The binder covers a largely hydrophobic surface of Rho family GTPase 2, where a short helix lies beside exposed aromatic side chains, with polar residues around the rim. All structures here are computed, and each effect on binding is a model's prediction, untested by any assay.

Target sequence: MDSLGSRCKIVVVGDTQCGKTALLHVFAKDCFPESYLPTVFENYTASFEIDKHRIELNMWDTSGSSYYDNVRPLAYTDSDAVLICFDISRPETLDSVIKKWQGETQEFCPQAKVVLVGCKLDMRTDVNTLRELSKQRLIPVTHEQGSAIARQIGAVAYVECTSKVSENSVRDVFHITTLASVRQPNKPQLKRSSSRKGLKRGSQLPLQPLQSRTEQTDQAPAMRKDRAKSCVLM

Starting binder sequence: DEIKKELKELIKELLDLFNKSTNNSNMYDYAEEVLEEKLKEGDYDIVIEILKILIMQLGSSGAEKLKEKIEKFLE

A model of the two together, with the target as the first chain:
């Protein structure tokens, strides 16, 4: 089968219409979906090469509707990572991460790595979005808010993306997630030597003007002065 | 009634395959319990979605034939 034998199952959860399906379509199908929204549950496959090792990704889209609360837990079966997604343009979807998705993930997939994903990043500066939110005395979710929630829920990373504008931001989500999933703290492997050579600094955190470092979001945004990487177009 | 019986047979077949494919007995127990509950409640749309998820988890050609049976059943 796969000469390296590595496989990674990723399940994607979050409120309805927060961007889960678009994220998967862009990554797996190389196109942004226009009119047909996702079915209730679907899987996608892709190959990914990290440090000369080929990893087969199995990625599951899920329905965020409470109607499927009894069904969705089965999608967590044997998952290595969970992407908990929210919509940057809808702050209530970030609240749902705390109120619903963290608990569900912990209950049904406690061993999985969790990555918090802020979708629809392009909407943070969209004039119509800002206008609509201001009517409710709200603003789009800030990077600081997302990063704080990621720490609170024990996510190994917080990543922002815009499936509509930047395929690279989508690839970064899956790259960071896959790296986090394949790093196992478990059994010492005889004759394994250097391990973390494939973690590309520049492709990880979405602190756009801050240069990439894998995860330095718990400190106030201490400016990393190397390169900006995430392709955030707003 | 006839629809219920046919669905119960599909469920049994699929659960047997799922049980062989995973070492996660908690998930097998969850699937069995929730399928039984939803069958009793008559929530066939939910039952079918559960079956589709189990099929997706199996990923085998045997499961594909079961998927075809289930999709026809939904018609």
């Amino acid at each position: 089968m796969d000469s390296l034998g590595s496989r990674c199952k990723i399940v994607v959860v979050g409120d309805t219409q927060c961007g889960k399906t678009a994220l998967l379509h862009v990554f797996a199908k190389d196109c942004f979906p226009e009119s047909y929204l996702p079915t209730v549950f679907e899987n996608y496959t892709a190959s990914f090469e990290i440090d000369k090792h080929r990893i087969e990704l199995n990625m599951w889209d899920t329905s965020g509707s409470s109607y499927y609360d009894n069904v969705r837990p089965l999608a967590y079966t044997d998952s290595d990572a969970v992407l908990i997604c929210f919509d940057i343009s809808r702050p209530e979807t970030l609240d749902s991460v705390i109120k619903k998705w963290q608990g569900e993930t912990q209950e049904f997939c406690p061993q999985a790595k969790v990555v918090l994903v802020g979708c629809k990043l392009d909407m943070r500066t969209d004039v119509n979005t800002l206008r609509e939110l201001s009517k409710q005395r709200l603003i789009p979710v800030t990077h600081e808010q997302g990063s704080a929630i990621a720490r609170q829920i024990g996510a190994v990373a917080y990543v922002e993306c815009t499936s509509k504008v930047s395929e690279n931001s989508v690839r970064d989500v899956f790259h960071i997630t896959t790296l986090a999933s394949v790093r196992q703290p478990n059994k010492p492997q005889l004759k394994r030597s250097s391990s973390r050579k494939g973690l590309k600094r520049g492709s990880q955190l979405p602190l756009q003007p801050l240069q990439s470092r894998t995860e330095q979001t718990d400190q106030a945004p201490a400016m990393r002065k190397d390169r900006a990487k995430s392709c955030v177009l707003m | 009634d006839e629809i219920k019986k046919e669905l119960k047979e599909l469920i049994k077949e699929l659960l047997d395959l799922f049980n062989k494919s995973t070492n996660n007995s908690n998930m097998y127990d969850y699937a069995e319990e929730v399928l039984e509950e939803k069958l009793k409640e008559g929530d066939y749309d939910i039952v079918i979605e559960i079956l589709k998820i189990l099929i997706m988890q199996l990923g085998s050609s045997g499961a594909e034939k079961l998927k075809e049976k289930i999709e026809k059943f939904l018609e």

The binder has four helices and initially faces the target mainly with the second and third. Binder I46, I50, I53 and M56 line helix 3, together covering the target's F41, W60, Y67, Y68, V71 and L74. Each round alters the binder and is compared with the baseline, the best design so far.

Round 1 combines Y30->A, K38->L and Q57->Y. Once these are adopted, the binder is predicted to bind far more loosely. In helix 2, Y30 normally rests against target P73, L74 and F108 and hydrogen-bonds to the backbone of N70, which binder K38 also touches. In helix 3, Q57 hydrogen-bonds to target K9. The variant cannot be placed reliably, so its contacts are unknown. Removing the tyrosine ring is a plausible cause, but all three substitutions remain suspects. The starting design stays the baseline.

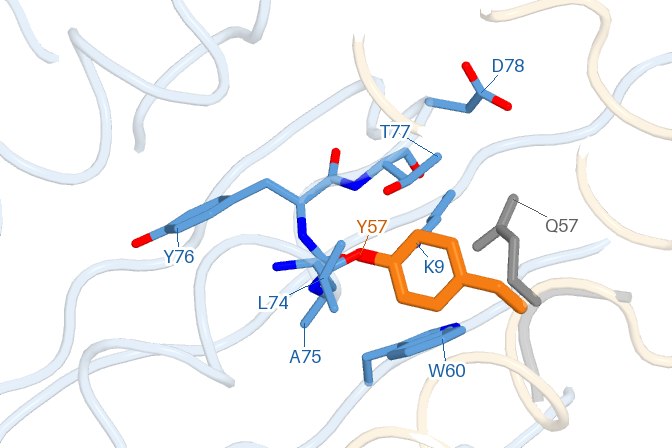
Q57->Y laid onto the earlier pose near target K9, W60 and T77, with the old side chain gray, the new one orange and target residues blue. Each close-up shows one of several predicted models, with close polar atoms joined by dashes; some don't hold up in repeat predictions, and the text doesn't count them.

Round 2 tests N26->F and I46->L. Introducing them raises the predicted affinity. In helix 2, N26 has no lasting contact, whereas phenylalanine reaches target F108. L46 meets the same target residues as isoleucine: Y67, Y68 and V71. Burying one aromatic ring against another could explain the gain, although a better leucine fit may contribute. Both substitutions enter the baseline.

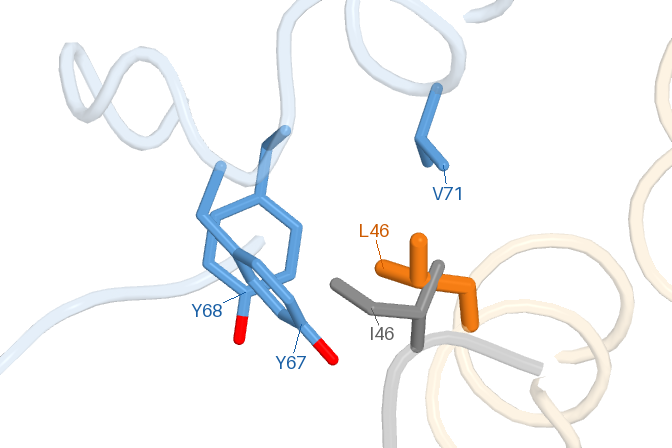
I46->L beside target Y67, Y68 and V71.

Round 3 brings I50->A, M56->R and L58->Q, which render the binder more potent in the prediction. A50 keeps target V71 but gives up L74. R56 retains methionine's contact with target W60 and replaces its other packing with a hydrogen bond to the F41 backbone. Arginine suits such a border, having a nonpolar stem and a polar tip. Loop position 58 stays out of contact. The binder also shifts, bringing I53 against target A75 and letting Q57 hydrogen-bond to the target's L74 backbone. The smaller alanine may permit this reseating, but its share cannot be separated. All three are carried forward.

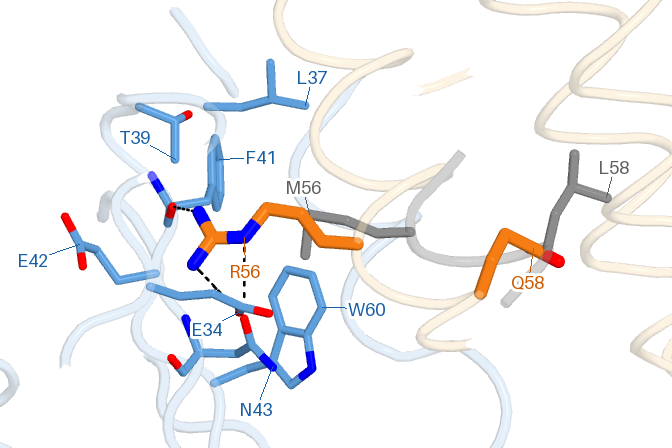
M56->R and L58->Q, with target T39, F41, E42 and W60.

Round 4 makes S25->E, F26->Y and E68->V. This variant offers no clear gain or loss in predicted binding. Y26 keeps target F108, leaves R192 and hydrogen-bonds to E107 through its added hydroxyl. That bond may merely replace one the hydroxyl would make with water. Position 25 only brushes the target, and position 68, in helix 4, remains free. The baseline is unchanged.

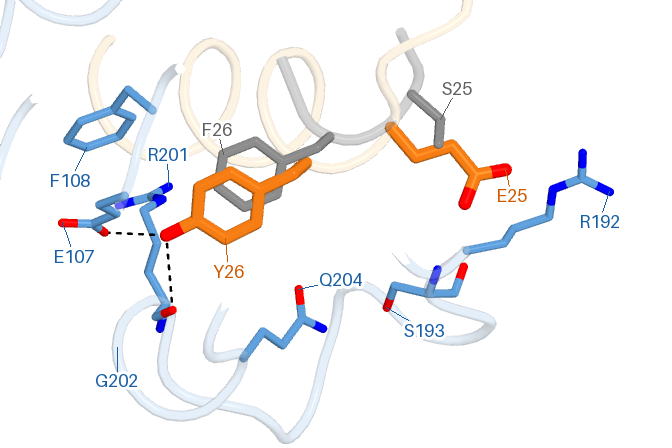
F26->Y and S25->E near target E107, F108, R192 and S193.

Round 5 alters helix 4 with I70->L, E71->M and F73->I. With these in place, the binder is expected to bind more tightly. None of the original three has a persistent target contact. Now binder M71 lies against target Y36 and binder L70 grazes target L37, while I73 stays clear. The pose moves, and binder I53 leaves target A75. Flexible, nonpolar methionine is a natural partner for an aromatic face, so this extension of the interface probably helps. The three substitutions join the baseline.

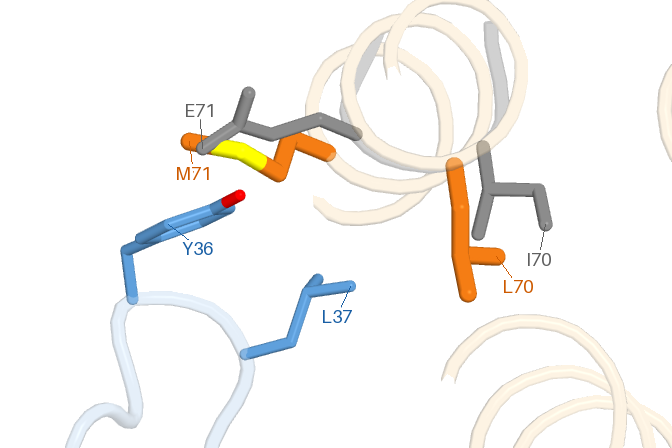
E71->M and I70->L beside target Y36 and L37.

Round 6 pairs S25->E with S60->K. Introducing them leaves the predicted affinity about the same. Position 25 loses its faint touch on target S193, and K60, in helix 4, only skims target E34, so the opposite charges form no firm pair. As the pose shifts, binder T22 gains a hydrogen bond to target D78 and binder F26 loses contact with target R196. Neither substitution is kept.

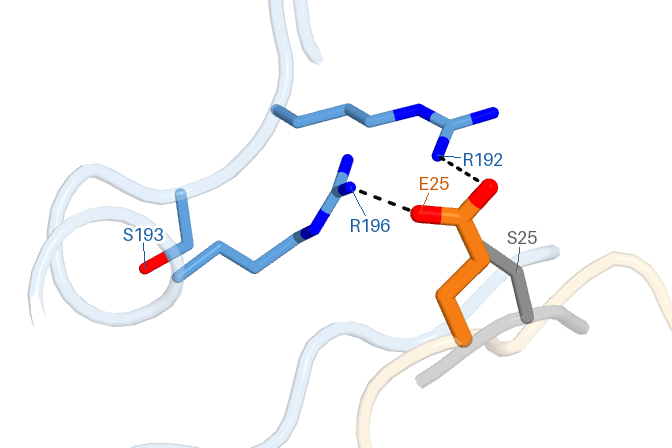
S25->E near target R192, S193 and R196.

Round 7 applies F18->I and A31->G, which render the binder less potent in the model. F18, in helix 1, loses its slight contact with target T77, while position 31 still grazes target L74. The binder shifts, and its M27 comes off L74. Such small direct changes explain little. Glycine may weaken helix 2, or the lost phenylalanine may have supported the fold. The baseline stands.

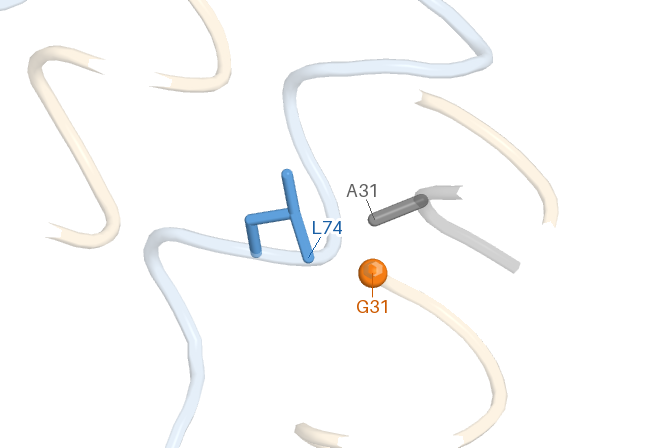
A31->G beside target L74.

Round 8 tries N23->E and D45->E. The variant is predicted to bind about as well as the baseline. Loop position 23 has no partner either way. In helix 3, D45 scarcely reaches target Y67, whereas the longer glutamate hydrogen-bonds to both Y67 and Y68. The cost of stripping water from a carboxylate may cancel the benefit, and binder M27 also leaves target T77. Both substitutions are set aside.

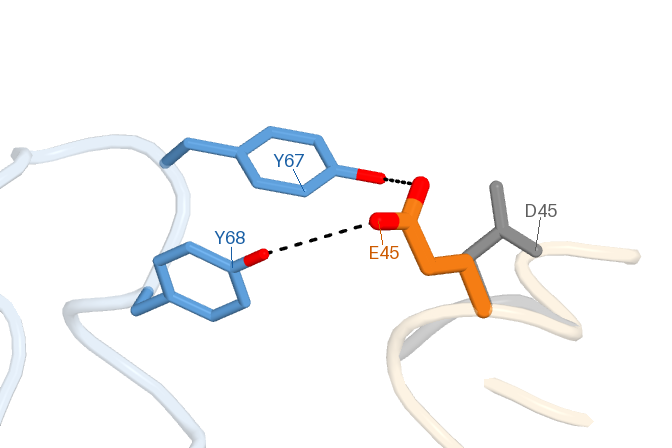
D45->E beside target Y67 and Y68.

Round 9 combines S25->E, S60->K and G62->D. Once they are adopted, predicted binding is much as before. E25 brushes target K191 and R192 instead of S193, and helix 4 positions 60 and 62 hold no contact. Charges left in water would be expected to contribute little. Binder F26 again loses target R196, suggesting that this contact is dispensable. The baseline is retained.

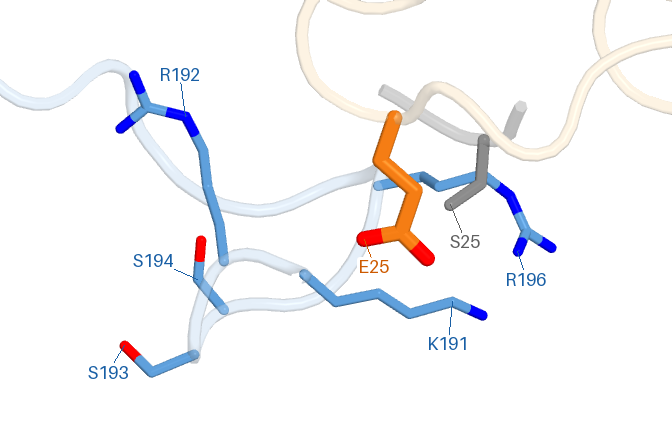
S25->E near target K191, R192 and S193.

Round 10 tests D45->N, L70->R and M71->N. Introducing them lowers the predicted affinity. N45 gains a hydrogen bond to target Y67, but binder R70 and N71 let go of target L37 and Y36, and the pose shifts. Polar replacements thus undo the contacts acquired in round 5, supporting the inference that this loop of the target favors nonpolar partners. The variant is discarded.

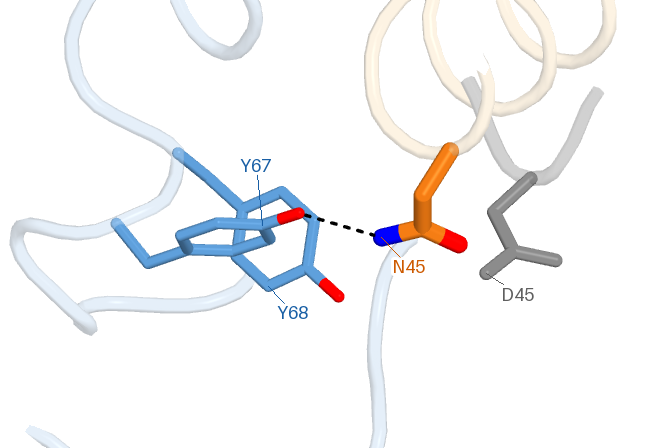
D45->N beside target Y67 and Y68.

Round 11 makes S25->G, E49->S and I53->Y, rendering the binder less potent by prediction. Position 25 remains marginal. In helix 3, S49 touches target V40 and F41 but lacks glutamate's hydrogen bond to T39. I53 normally sits amid target F41, W60, V71 and L74. Tyrosine gives up V71 and hydrogen-bonds to target K9 and the backbone of L74 and A75, while the binder shifts and its Q57 loses the bond to L74. The larger ring may displace the helix, although the T39 bond could matter as much. The baseline holds.

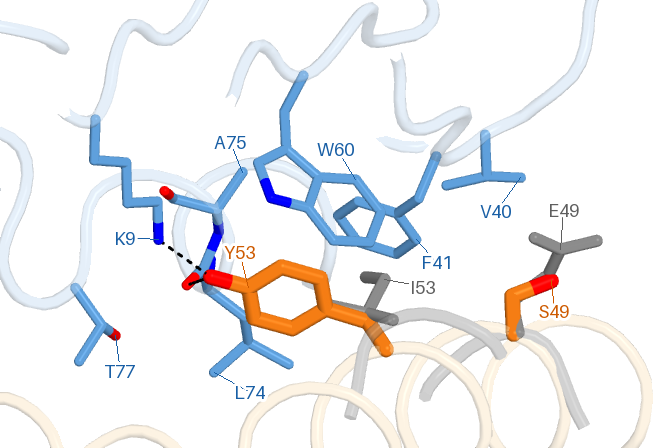
I53->Y and E49->S among target K9, V40, F41, W60 and L74.

Round 12 brings Y30->W, Q57->L and Q58->R. This variant binds worse in the prediction. W30 preserves tyrosine's contacts and adds packing against target N70. L57 touches target W60 and T77, but its side chain cannot hydrogen-bond to the L74 backbone. R58 finds no partner. The pose changes, pulling binder L54 off target L74 and binder M27 off target T77. Either tryptophan's bulk or the missing amide could be responsible, and nothing is carried forward.

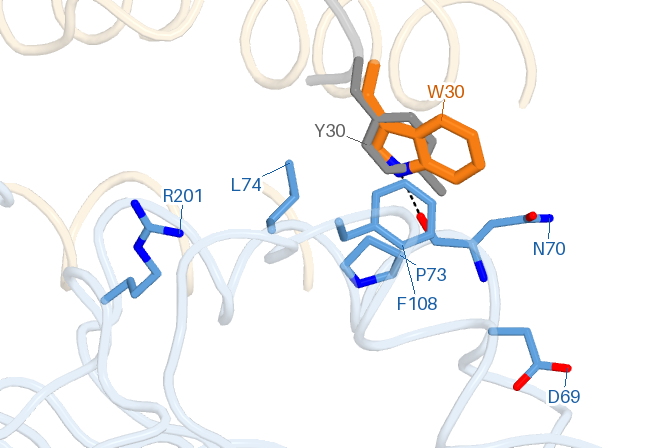
Y30->W against target N70, P73, L74 and F108.

Round 13 pairs N24->S with F26->Y. With these adopted, the binder is expected to bind about as before. The shorter serine loses the loop's hydrogen bond to target D78, but the pose shifts and binder T22 supplies one, perhaps in compensation. As in round 4, Y26 keeps target F108 and bonds to E107, so either ring appears acceptable. The baseline stays.

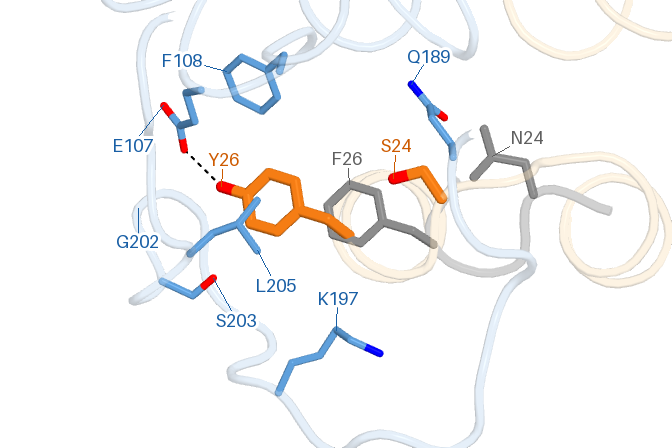
F26->Y and N24->S, with target E107 and F108.

Round 14 applies A31->V, E33->N and L54->R. Introducing them sharply lowers the predicted affinity. In helix 2, positions 31 and 33 lose light touches on target L74 and K200. In helix 3, L54 packs against target L74, whereas arginine holds no contact. The binder moves, and its Y30 leaves target P73. A charge at this hydrophobic center is the likeliest cause, though branched valine may also strain its helix. The variant is dropped.

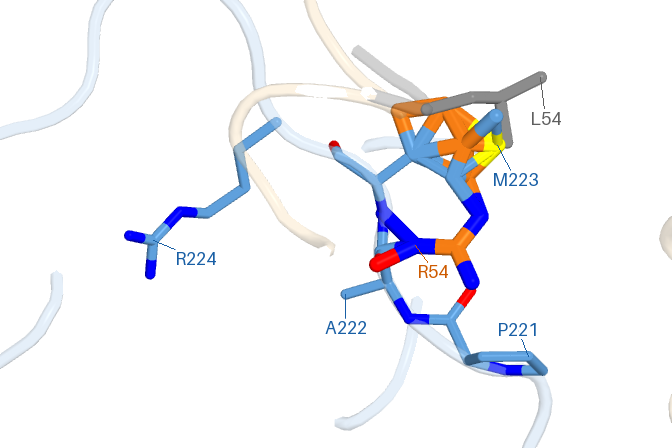
L54->R, with the old binder laid onto the new pose, near target P221, A222, M223 and R224.

Round 15 combines N24->K, E49->K and I55->G, which render the binder far less potent in the model. K24 loses the hydrogen bond to target D78. K49 lies along target V40, F41 and Y68 but loses the bond to T39, and the pose shifts. Position 55 has no target contact before or after, yet glycine there could destabilize helix 3, which carries much of the interface. The baseline is unchanged.

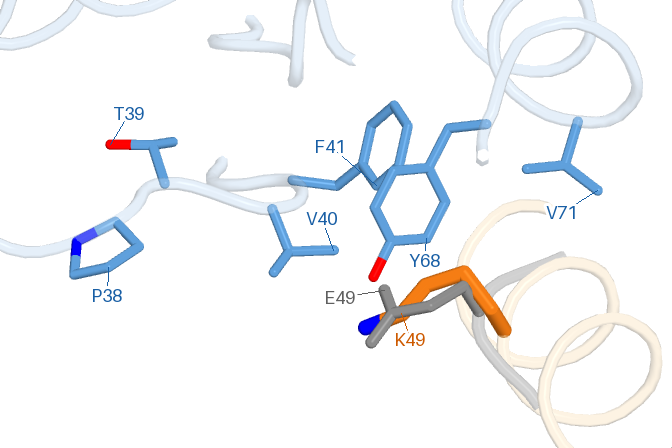
E49->K among target T39, V40, F41 and Y68.

Round 16 tests E49->S, K52->N and R56->E. This variant is predicted to bind far worse. In the baseline, these helix 3 residues grip one stretch of the target: E49 bonds to T39, K52 bonds to the P38 backbone, and R56 forms a salt bridge with E42. All three replacements lose contact as the binder shifts. The shorter side chains probably cannot reach, and E56 would repel target E42. None is kept.

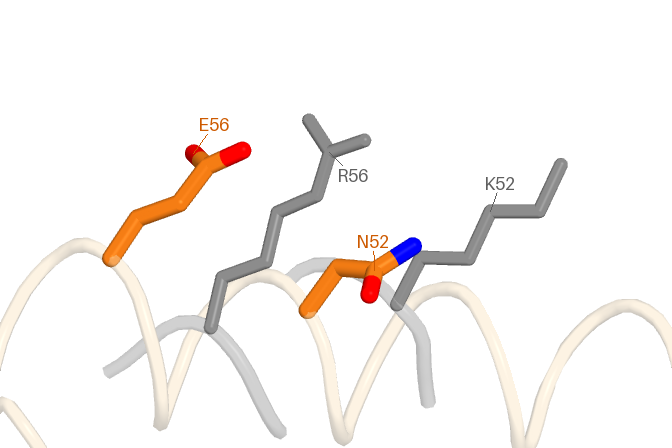
R56->E and K52->N, with the old binder laid onto the new pose and no target residues drawn.

The best design is the one from round 5, carrying N26->F, I46->L, I50->A, M56->R, L58->Q, I70->L, E71->M and F73->I. It is predicted to bind far better than the start, with a confidently modelled interface.

Final binder sequence: DEIKKELKELIKELLDLFNKSTNNSFMYDYAEEVLEEKLKEGDYDLVIEALKILIRQQGSSGAEKLKEKLMKILE

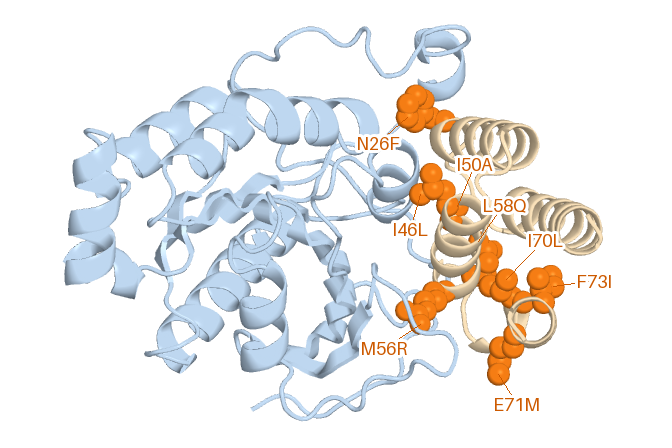
The final complex, with the target pale blue, the binder pale orange and side chains that differ from the start as orange spheres.

The predictions favor a nonpolar center with long polar side chains around it, although grouped substitutions make each position's role an inference. Binder L46, A50, I53 and L54 cover the target's patch around F41, W60, V71 and L74, with M27 alongside. Aromatic rings at binder positions 26 and 30 meet target F108, and M71 extends the cover to target Y36. At the rim, the favored binder has E49 for target T39, K52 for the P38 backbone, R56 for E42 and Q57 for the L74 backbone.

The same predictions argue against a charge at binder position 54, an acid at 56, polar residues at 70 and 71, larger rings at 30 or 53, and new glycines within the contacting helices. Extra peripheral charges and hydrogen bonds bring no clear predicted benefit.